# Side-chain changes in an antibody Fv against a bacterial plasmid stabilization system protein

The target, a bacterial plasmid stabilization system protein: MKYEFHPAALQEYAEAVEFFAQKDRHQDFIDIIESSIFRVISAPERWPVVQGEIRRYLTPKFSYAILYRVFSDRVVIAAVMSCRRDPNYWQDRLES

The starting antibody Fv: VH: QITLKESGPTLVKPTQTLTLTCTVSGFSLTDYEVHWIRQPPGKALEWLGVINEKGKTGYNAAFMSRLTITKDNSKNQVVLTMNNMDPVDTATYYCARIDVIDADDEYWGQGTLVTVSS VL: DIQMTQSPSSLSASVGDRVTITCKASQDIGSVLAWYQQKPGKAPKLLIYDADIRATGVPDRFSGSGYGTDFTFTISSLQPEDIATYFCQQSLSPPWTFGQGTKLEIK

The predicted pose of the binder on its target:
Amino acid sequence: MKYEFHPAALQEYAEAVEFFAQKDRHQDFIDIIESSIFRVISAPERWPVVQGEIRRYLTPKFSYAILYRVFSDRVVIAAVMSCRRDPNYWQDRLES
Amino acid sequence: QITLKESGPTLVKPTQTLTLTCTVSGFSLTDYEVHWIRQPPGKALEWLGVINEKGKTGYNAAFMSRLTITKDNSKNQVVLTMNNMDPVDTATYYCARIDVIDADDEYWGQGTLVTVSS
Amino acid sequence: DIQMTQSPSSLSASVGDRVTITCKASQDIGSVLAWYQQKPGKAPKLLIYDADIRATGVPDRFSGSGYGTDFTFTISSLQPEDIATYFCQQSLSPPWTFGQGTKLEIK
């Protein structure tokens, strides 16, 4: 299935990559995020709904989550979220 | 310099409402979320809730019925209100800016001890 | 709520000793676990997040490991300034919950 990022989610992803580059962990982080997106788009309805139509995939490392919504023709990544953040900060992204 | 400082009463009688103010400096409340955490004497920390940069809140269900967190971005203040205080609510109350993306950006206030007693 | 249980509740060790503290989650939290240090009268300070990643500026003698429910925090060579209470915290699922702490003393 095709996918796209909400602009704010893409910005979060880019900022996180820059942070983990300072720790020399950015390639591992990218590998985890990209493999997580692949799992999501391969079986988009497998992972739990957490609010409305938004689903959450927890990454196996880095304490991150992929928040996404499934449309008929694509998946939209609403957030690349640190699990230490307020779990609700992304909620307005897919309602406009 | 980034700082957070809790202020409010140090003694509250049972059934009264506690109001604590977290005054922040060195950053904008429109850019960061602020958490409230408390620590009863000699016991574990308890997460109370969060208010994010957009003003949305998340609460610990154990306190949700009597807890309100608000903020005023222009005054650099985050306010904790907790109704119906009980002696078991005696604790040091902290506000904190917690951010896993940059661990250097985790900052806690010094804490304020609130005693709930007749 | 996810309960975090630490062991031991207190311990006493000599300078240079290896110190190990464990933390057990009541359910699988993956790696979404942090370790904090709290010195008397002070706010907590983050040492380790995501089970094994040191926060910037934290000395190499501090380390963490584990996945799922069982986690370990280690000080490889205890220093006098390490007198504190140490505790774990999970942030996988709200409410974020903390271990009861391990008080570390130098004998």
């Amino acid at each position: 299935m095709k996918y796209e990022f909400h602009p704010a989610a893409l910005q979060e992803y880019a900022e996180a990559v820059e942070f983990f580059a300072q720790k020399d962990r950015h390639q591992d982080f990218i590998d985890i995020i990209e493999s997580s997106i692949f799992r999501v788009i391969s079986a988009p309805e497998r992972w739990p709904v957490v609010q409305g139509e938004i689903r959450r995939y927890l990454t196996p490392k880095f304490s991150y989550a992929i928040l996404y919504r499934v449309f008929s023709d694509r998946v939209v990544i609403a957030a690349v979220m640190s699990c230490r953040r307020d779990p609700n900060y992304w909620q307005d992204r897919l309602e406009s | 310099q980034i700082t957070l400082k809790e202020s409010g009463p140090t003694l509250v009688k049972p059934t009264q409402t506690l109001t604590l103010t977290c005054t922040v400096s060195g950053f904008s409340l429109t850019d960061y979320e602020v958490h409230w955490i408390r620590q009863p004497p000699g016991k574990a920390l308890e997460w109370l809730g969060v208010i994010n940069e957009k003003g949305k809140t998340g609460y610990n269900a154990a306190f949700m019925s009597r807890l309100t967190i608000t903020k005023d971005n222009s005054k650099n203040q985050v306010v904790l209100t907790m109704n119906n205080m009980d002696p078991v609510d005696t604790a040091t109350y902290y506000c904190a800016r917690i951010d896993v993306i940059d661990a250097d950006d985790e900052y806690w206030g010094q804490g304020t001890l609130v005693t709930v007693s007749s | 709520d996810i309960q975090m249980t630490q062991s031991p509740s207190s311990l006493s060790a000599s300078v240079g000793d290896r110190v190990t503290i464990t933390c057990k989650a009541s359910q699988d939290i993956g790696s979404v676990l942090a370790w904090y240090q709290q010195k008397p009268g002070k706010a907590p300070k983050l040492l380790i997040y995501d089970a094994d990643i040191r926060a910037t500026g934290v000395p190499d003698r501090f380390s963490g490991s584990g996945y799922g429910t069982d986690f370990t925090f280690t000080i490889s060579s205890l220093q006098p300034e390490d007198i504190a209470t140490y505790f774990c915290q999970q942030s996988l699922s709200p409410p974020w919950t903390f271990g009861q702490g391990t008080k570390l003393e130098i004998k």

Binder residues are marked HC (heavy chain) or LC (light chain), and unmarked residues belong to the target. Numbering runs sequentially along each chain and follows no antibody scheme. All structures and shifts in binding were computed, not measured.

In the starting model, the heavy chain met a charged target loop containing R84, R85 and D86, and its CDR-H3 reached a helix at F19. The light chain covered a second loop, from P60 to S63, and also touched the charged one. Each variant was made from and compared with the reference, meaning the best design up to that point.

## The two target loops and the neighbouring helix

In the HC E33R variant, the binder's predicted hold on the target was weaker. The CDR-H1 glutamate had rested against R85 and D86, forming a salt bridge with the first and a hydrogen bond to the backbone of the second. The arginine could not be placed reliably, but reversing the charge beside R85 probably turned attraction into repulsion.

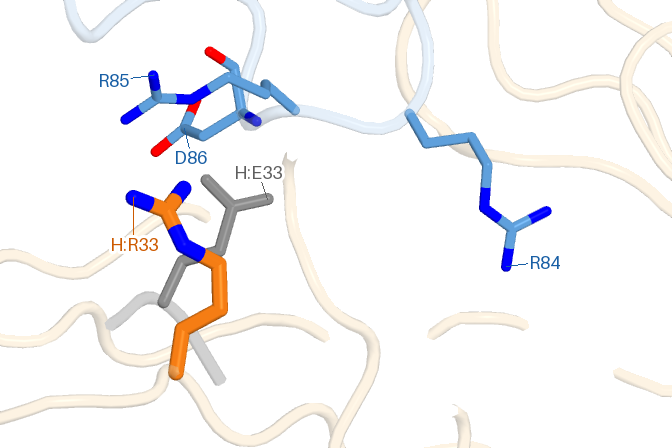
HC E33R is shown near R84, R85 and D86, with the old side chain in gray, the new one in orange and target residues in blue. These views use one predicted model apiece and draw its polar contacts as dashes; the discussion ignores those that don't recur across predictions.

For LC D50Q, the computed verdict was an impaired binder. This CDR-L2 aspartate had lain along K61, F62 and S63, hydrogen bonding to the backbone of F62 and S63 and to the S63 side chain. The glutamine's position was uncertain. Longer and uncharged, it may have been a poor match for those closely spaced partners.

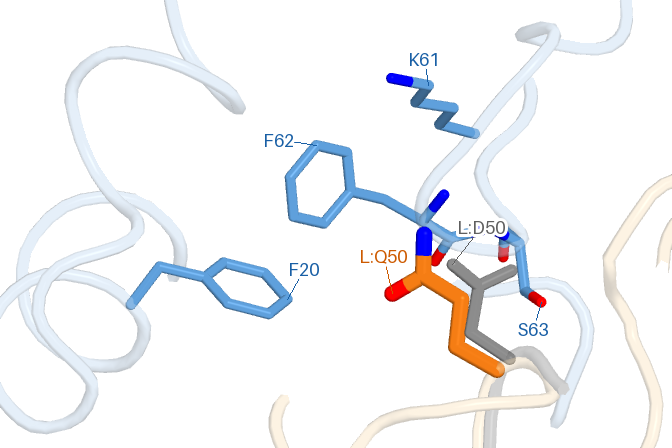
LC D50Q is laid onto the earlier design's pose, beside target residues F20, K61, F62 and S63.

In summary, LC I53Y was a predicted improvement. The CDR-L2 isoleucine had touched F62, whereas the tyrosine lay against R25 in the helix, plausibly because an aromatic ring suits the flat end of an arginine. Elsewhere, the backbone of LC L92 gained a hydrogen bond to R56, and LC Y49 lost contact with F19 and K23. This variant became the reference.

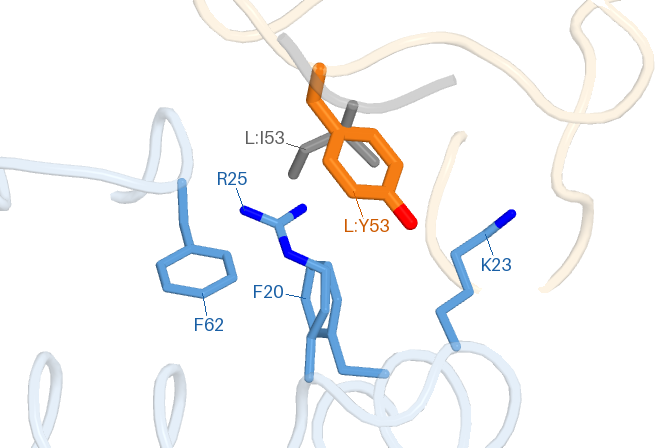
LC I53Y is shown with target residues F20, K23, R25 and F62.

When introduced into this reference, LC V32L was predicted to impair binding severely. The CDR-L1 valine had nestled among L58, S63 and C83. No dependable placement emerged for leucine, so the explanation is tentative: the space may have been too snug for an extra carbon and a different branching pattern.

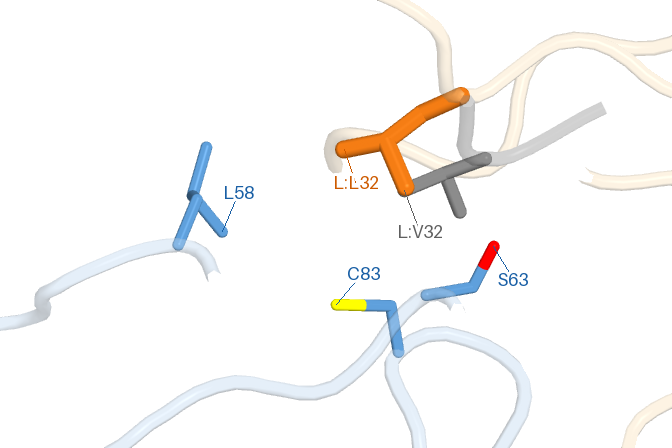
LC V32L is shown among target residues L58, S63 and C83.

Carrying HC I101Y, the binder was improved in predicted binding relative to the reference. In the reference model, this CDR-H3 isoleucine had touched E15 and A16. Tyrosine kept both contacts, reached F19 and hydrogen bonded to E15, while its backbone bonded to Y64. A ring with a polar tip seemed to suit a helix face that was partly nonpolar and partly acidic. LC Q89 and LC S91 also gained contacts with R84, although LC S91 lost a hydrogen bond to the C83 backbone. The change was carried forward.

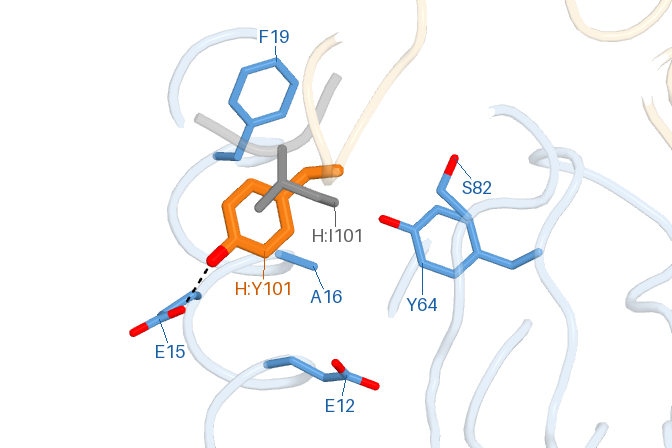
HC I101Y is shown with target residues E12, E15, A16, F19, Y64 and S82.

## The light chain along P60 to S63

In the LC S31V variant, the modelled hold on the target was far weaker. The CDR-L1 serine had only grazed P60, K61 and S63, and the valine could not be located with confidence. Such light contacts did not explain so large a loss, though a branched, nonpolar side chain may have crowded the loop.

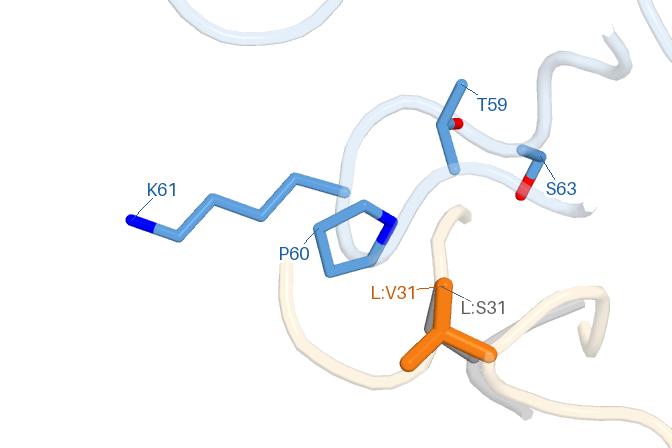
LC S31V is shown beside target residues T59, P60, K61 and S63.

The predicted verdict on LC D50N was a greatly impaired binder. The aspartate had touched K61 and F62 and held its hydrogen bonds to F62 and S63, while the model gave no trustworthy position for asparagine. The two side chains are nearly the same size, which suggested that the charge, or the second oxygen able to accept hydrogen bonds, mattered here.

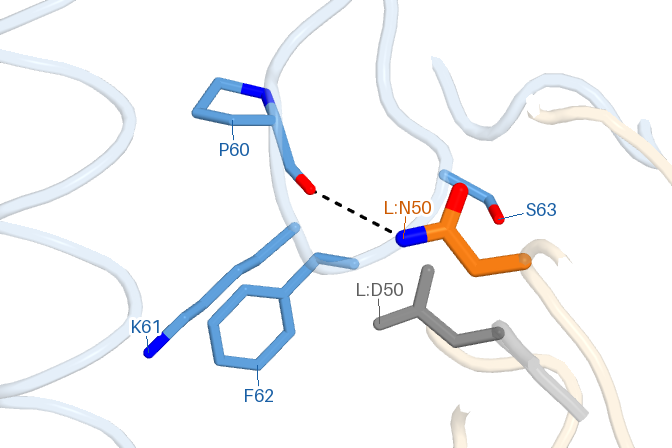
LC D50N is shown beside target residues P60, K61, F62 and S63.

LC S31H amounted to a large predicted setback. Where serine had brushed the loop, histidine pressed against P60, K61 and S63 and hydrogen bonded to the backbone of T59, F62 and S63. HC I98 also gained contact with R84. These added contacts did not account for the result. Since valine and histidine both fared badly, the position probably needed a small side chain.

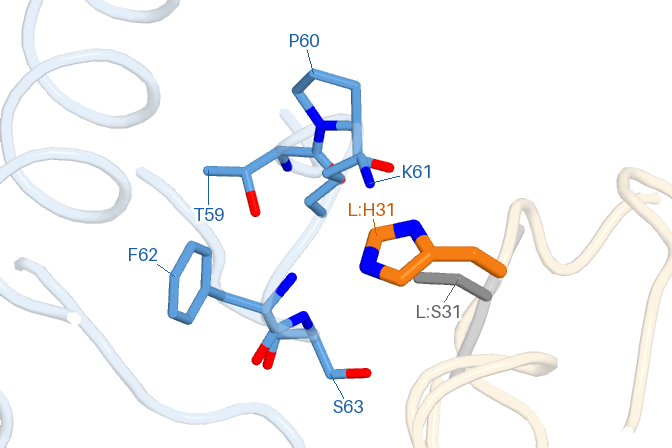
LC S31H is shown along the target stretch from T59 to S63.

## The heavy chain around R84 to Y89

Once introduced, HC G58T improved computed binding. The CDR-H2 glycine had made no lasting contact with the target. Threonine hydrogen bonded to D86 and N88 and sat against P87, so its hydroxyl and methyl groups apparently matched both the polar and nonpolar parts of this loop. The change joined LC I53Y and HC I101Y in the reference.

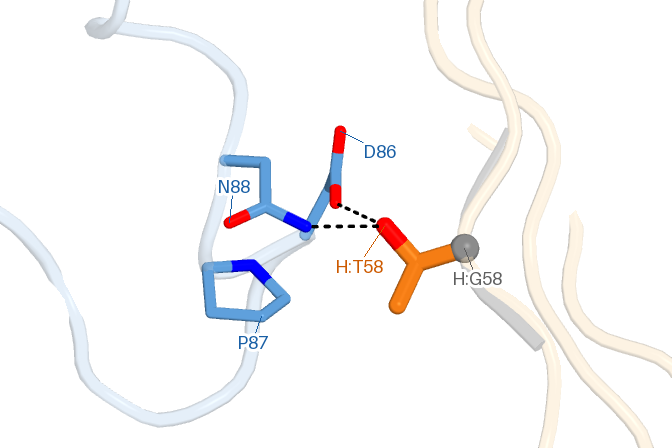
HC G58T is shown with target residues D86, P87 and N88.

With HC E106Q, the binder was expected to bind far less well than the reference. The CDR-H3 glutamate had formed a salt bridge with R84, and the glutamine's placement remained unresolved. Because glutamine keeps much the same shape without the charge, loss of that pairing was the likely cause.

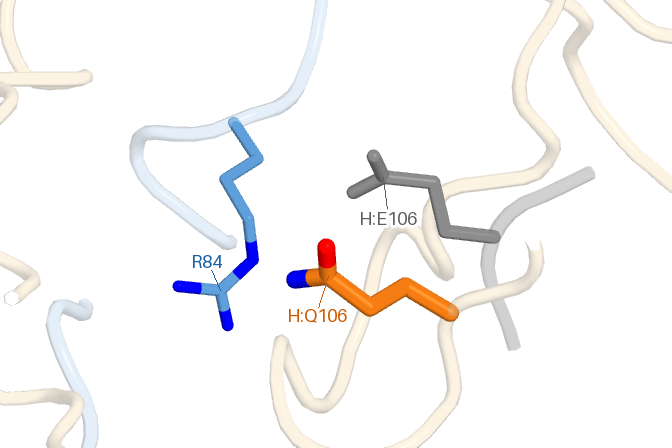
HC E106Q is shown with target residue R84.

In the HC N52R variant, the binder's predicted grip was much weaker. The CDR-H2 asparagine had touched D86 and hydrogen bonded to it. Arginine made a salt bridge with D86, reached N88 and Y89, and bonded to the N88 backbone. However, HC E33 lost its packing against D86, HC T58 against P87, and LC V32 against L58. The long side chain may have won its own contacts by unsettling the surrounding fit.

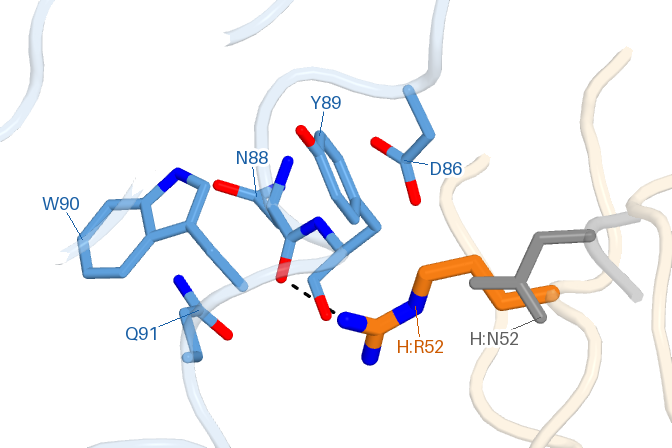
HC N52R is shown with target residues D86, N88, Y89, W90 and Q91.

## CDR-L2 and CDR-L3

LC D50N was tried again, now alongside HC G58T, and the computed verdict was a severely impaired binder. This time asparagine could be placed. It kept the contact with F62 and the hydrogen bonds to S63 but lost the bond to the F62 backbone, while LC V32 parted from L58. This supported the inference that an amide, whether asparagine or glutamine, could not stand in for the carboxylate.

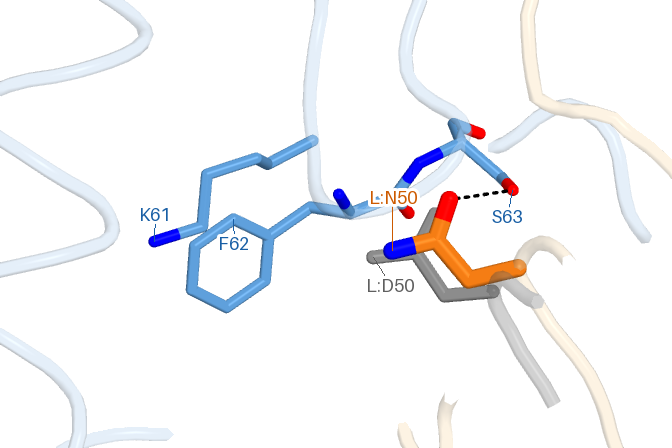
LC D50N is shown with target residues K61, F62 and S63.

Overall, LC L92Q was a predicted improvement. The CDR-L3 leucine had leaned on R56 and L58, with its backbone hydrogen bonded to R56. Glutamine retained that bond and the L58 contact but no longer lay against R56. The contacts did not explain the gain, although a polar side chain may have been more comfortable beside the arginine. This variant became the reference.

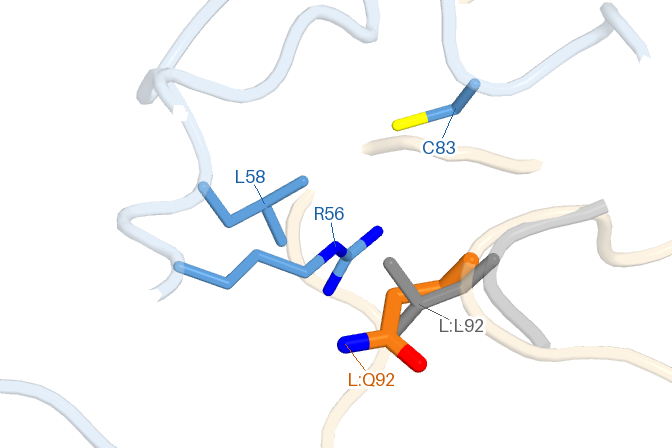
LC L92Q is shown with target residues R56, L58 and C83.

Placed in this binder, LC W96V impaired predicted binding. The CDR-L3 tryptophan had spread across R84, R85 and P87, whereas valine made no persistent contact, presumably because it was too short to reach the loop. A new salt bridge between LC D50 and K61 did not make up the difference.

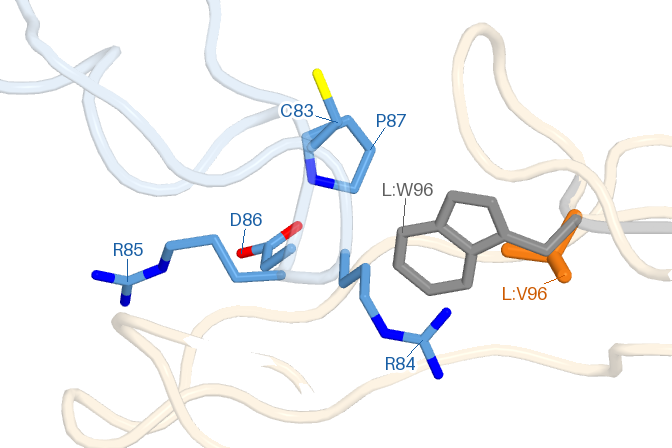
LC W96V is shown beside the target stretch from C83 to P87.

Carrying LC Y53I, a return to the starting residue, the binder fell far below the reference in predicted binding. Isoleucine still touched R25, as tyrosine had, while LC D50 gained contact with K61 and LC Q92 lost contact with L58. These small shifts did not readily explain the size of the drop, but both directions of the swap pointed to a preference for the ring. Tyrosine stayed.

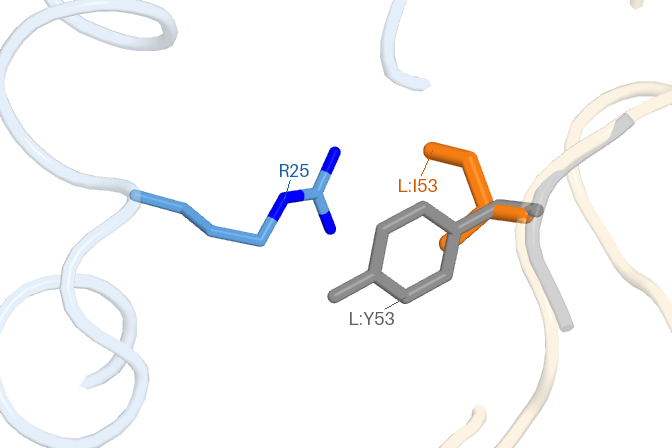
LC Y53I is shown with target residue R25.

## The whole interface

The best design combined LC I53Y + HC I101Y + HC G58T + LC L92Q. It was predicted to bind far better than the start, and its interface was modelled with confidence.

Its sequence: VH: QITLKESGPTLVKPTQTLTLTCTVSGFSLTDYEVHWIRQPPGKALEWLGVINEKGKTTYNAAFMSRLTITKDNSKNQVVLTMNNMDPVDTATYYCARIDVYDADDEYWGQGTLVTVSS VL: DIQMTQSPSSLSASVGDRVTITCKASQDIGSVLAWYQQKPGKAPKLLIYDADYRATGVPDRFSGSGYGTDFTFTISSLQPEDIATYFCQQSQSPPWTFGQGTKLEIK

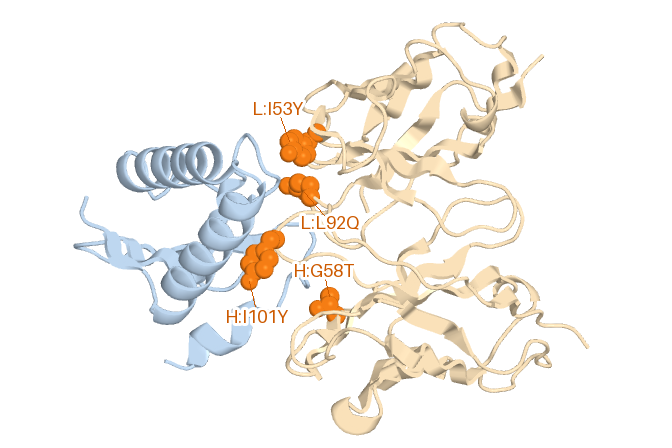
The final complex is shown with the target in pale blue, the binder in pale orange and the side chains that differ from the start as orange spheres.

At the target's charged loop, the predictions favored acidic partners for the arginines, with HC E33 facing R85 and HC E106 facing R84. They also favored compact hydrogen-bonding side chains near D86, namely HC N52 and HC T58, and the broad ring of LC W96 across R84, R85 and P87.

Along P60 to S63, they favored the carboxylate of LC D50, accompanied by the small LC S31 and the compact, nonpolar LC V32. Tyrosine was preferred to isoleucine at both HC 101 and LC 53, against helical target residues, and glutamine was preferred to leucine at LC 92, beside R56 and L58.

The changes to avoid, on these predictions, were neutralizing or reversing the tested acidic residues, enlarging LC S31, LC V32 or HC N52, and trading the rings at LC 53 and LC 96 for smaller aliphatic side chains. Extra contacts alone were a poor guide to predicted binding.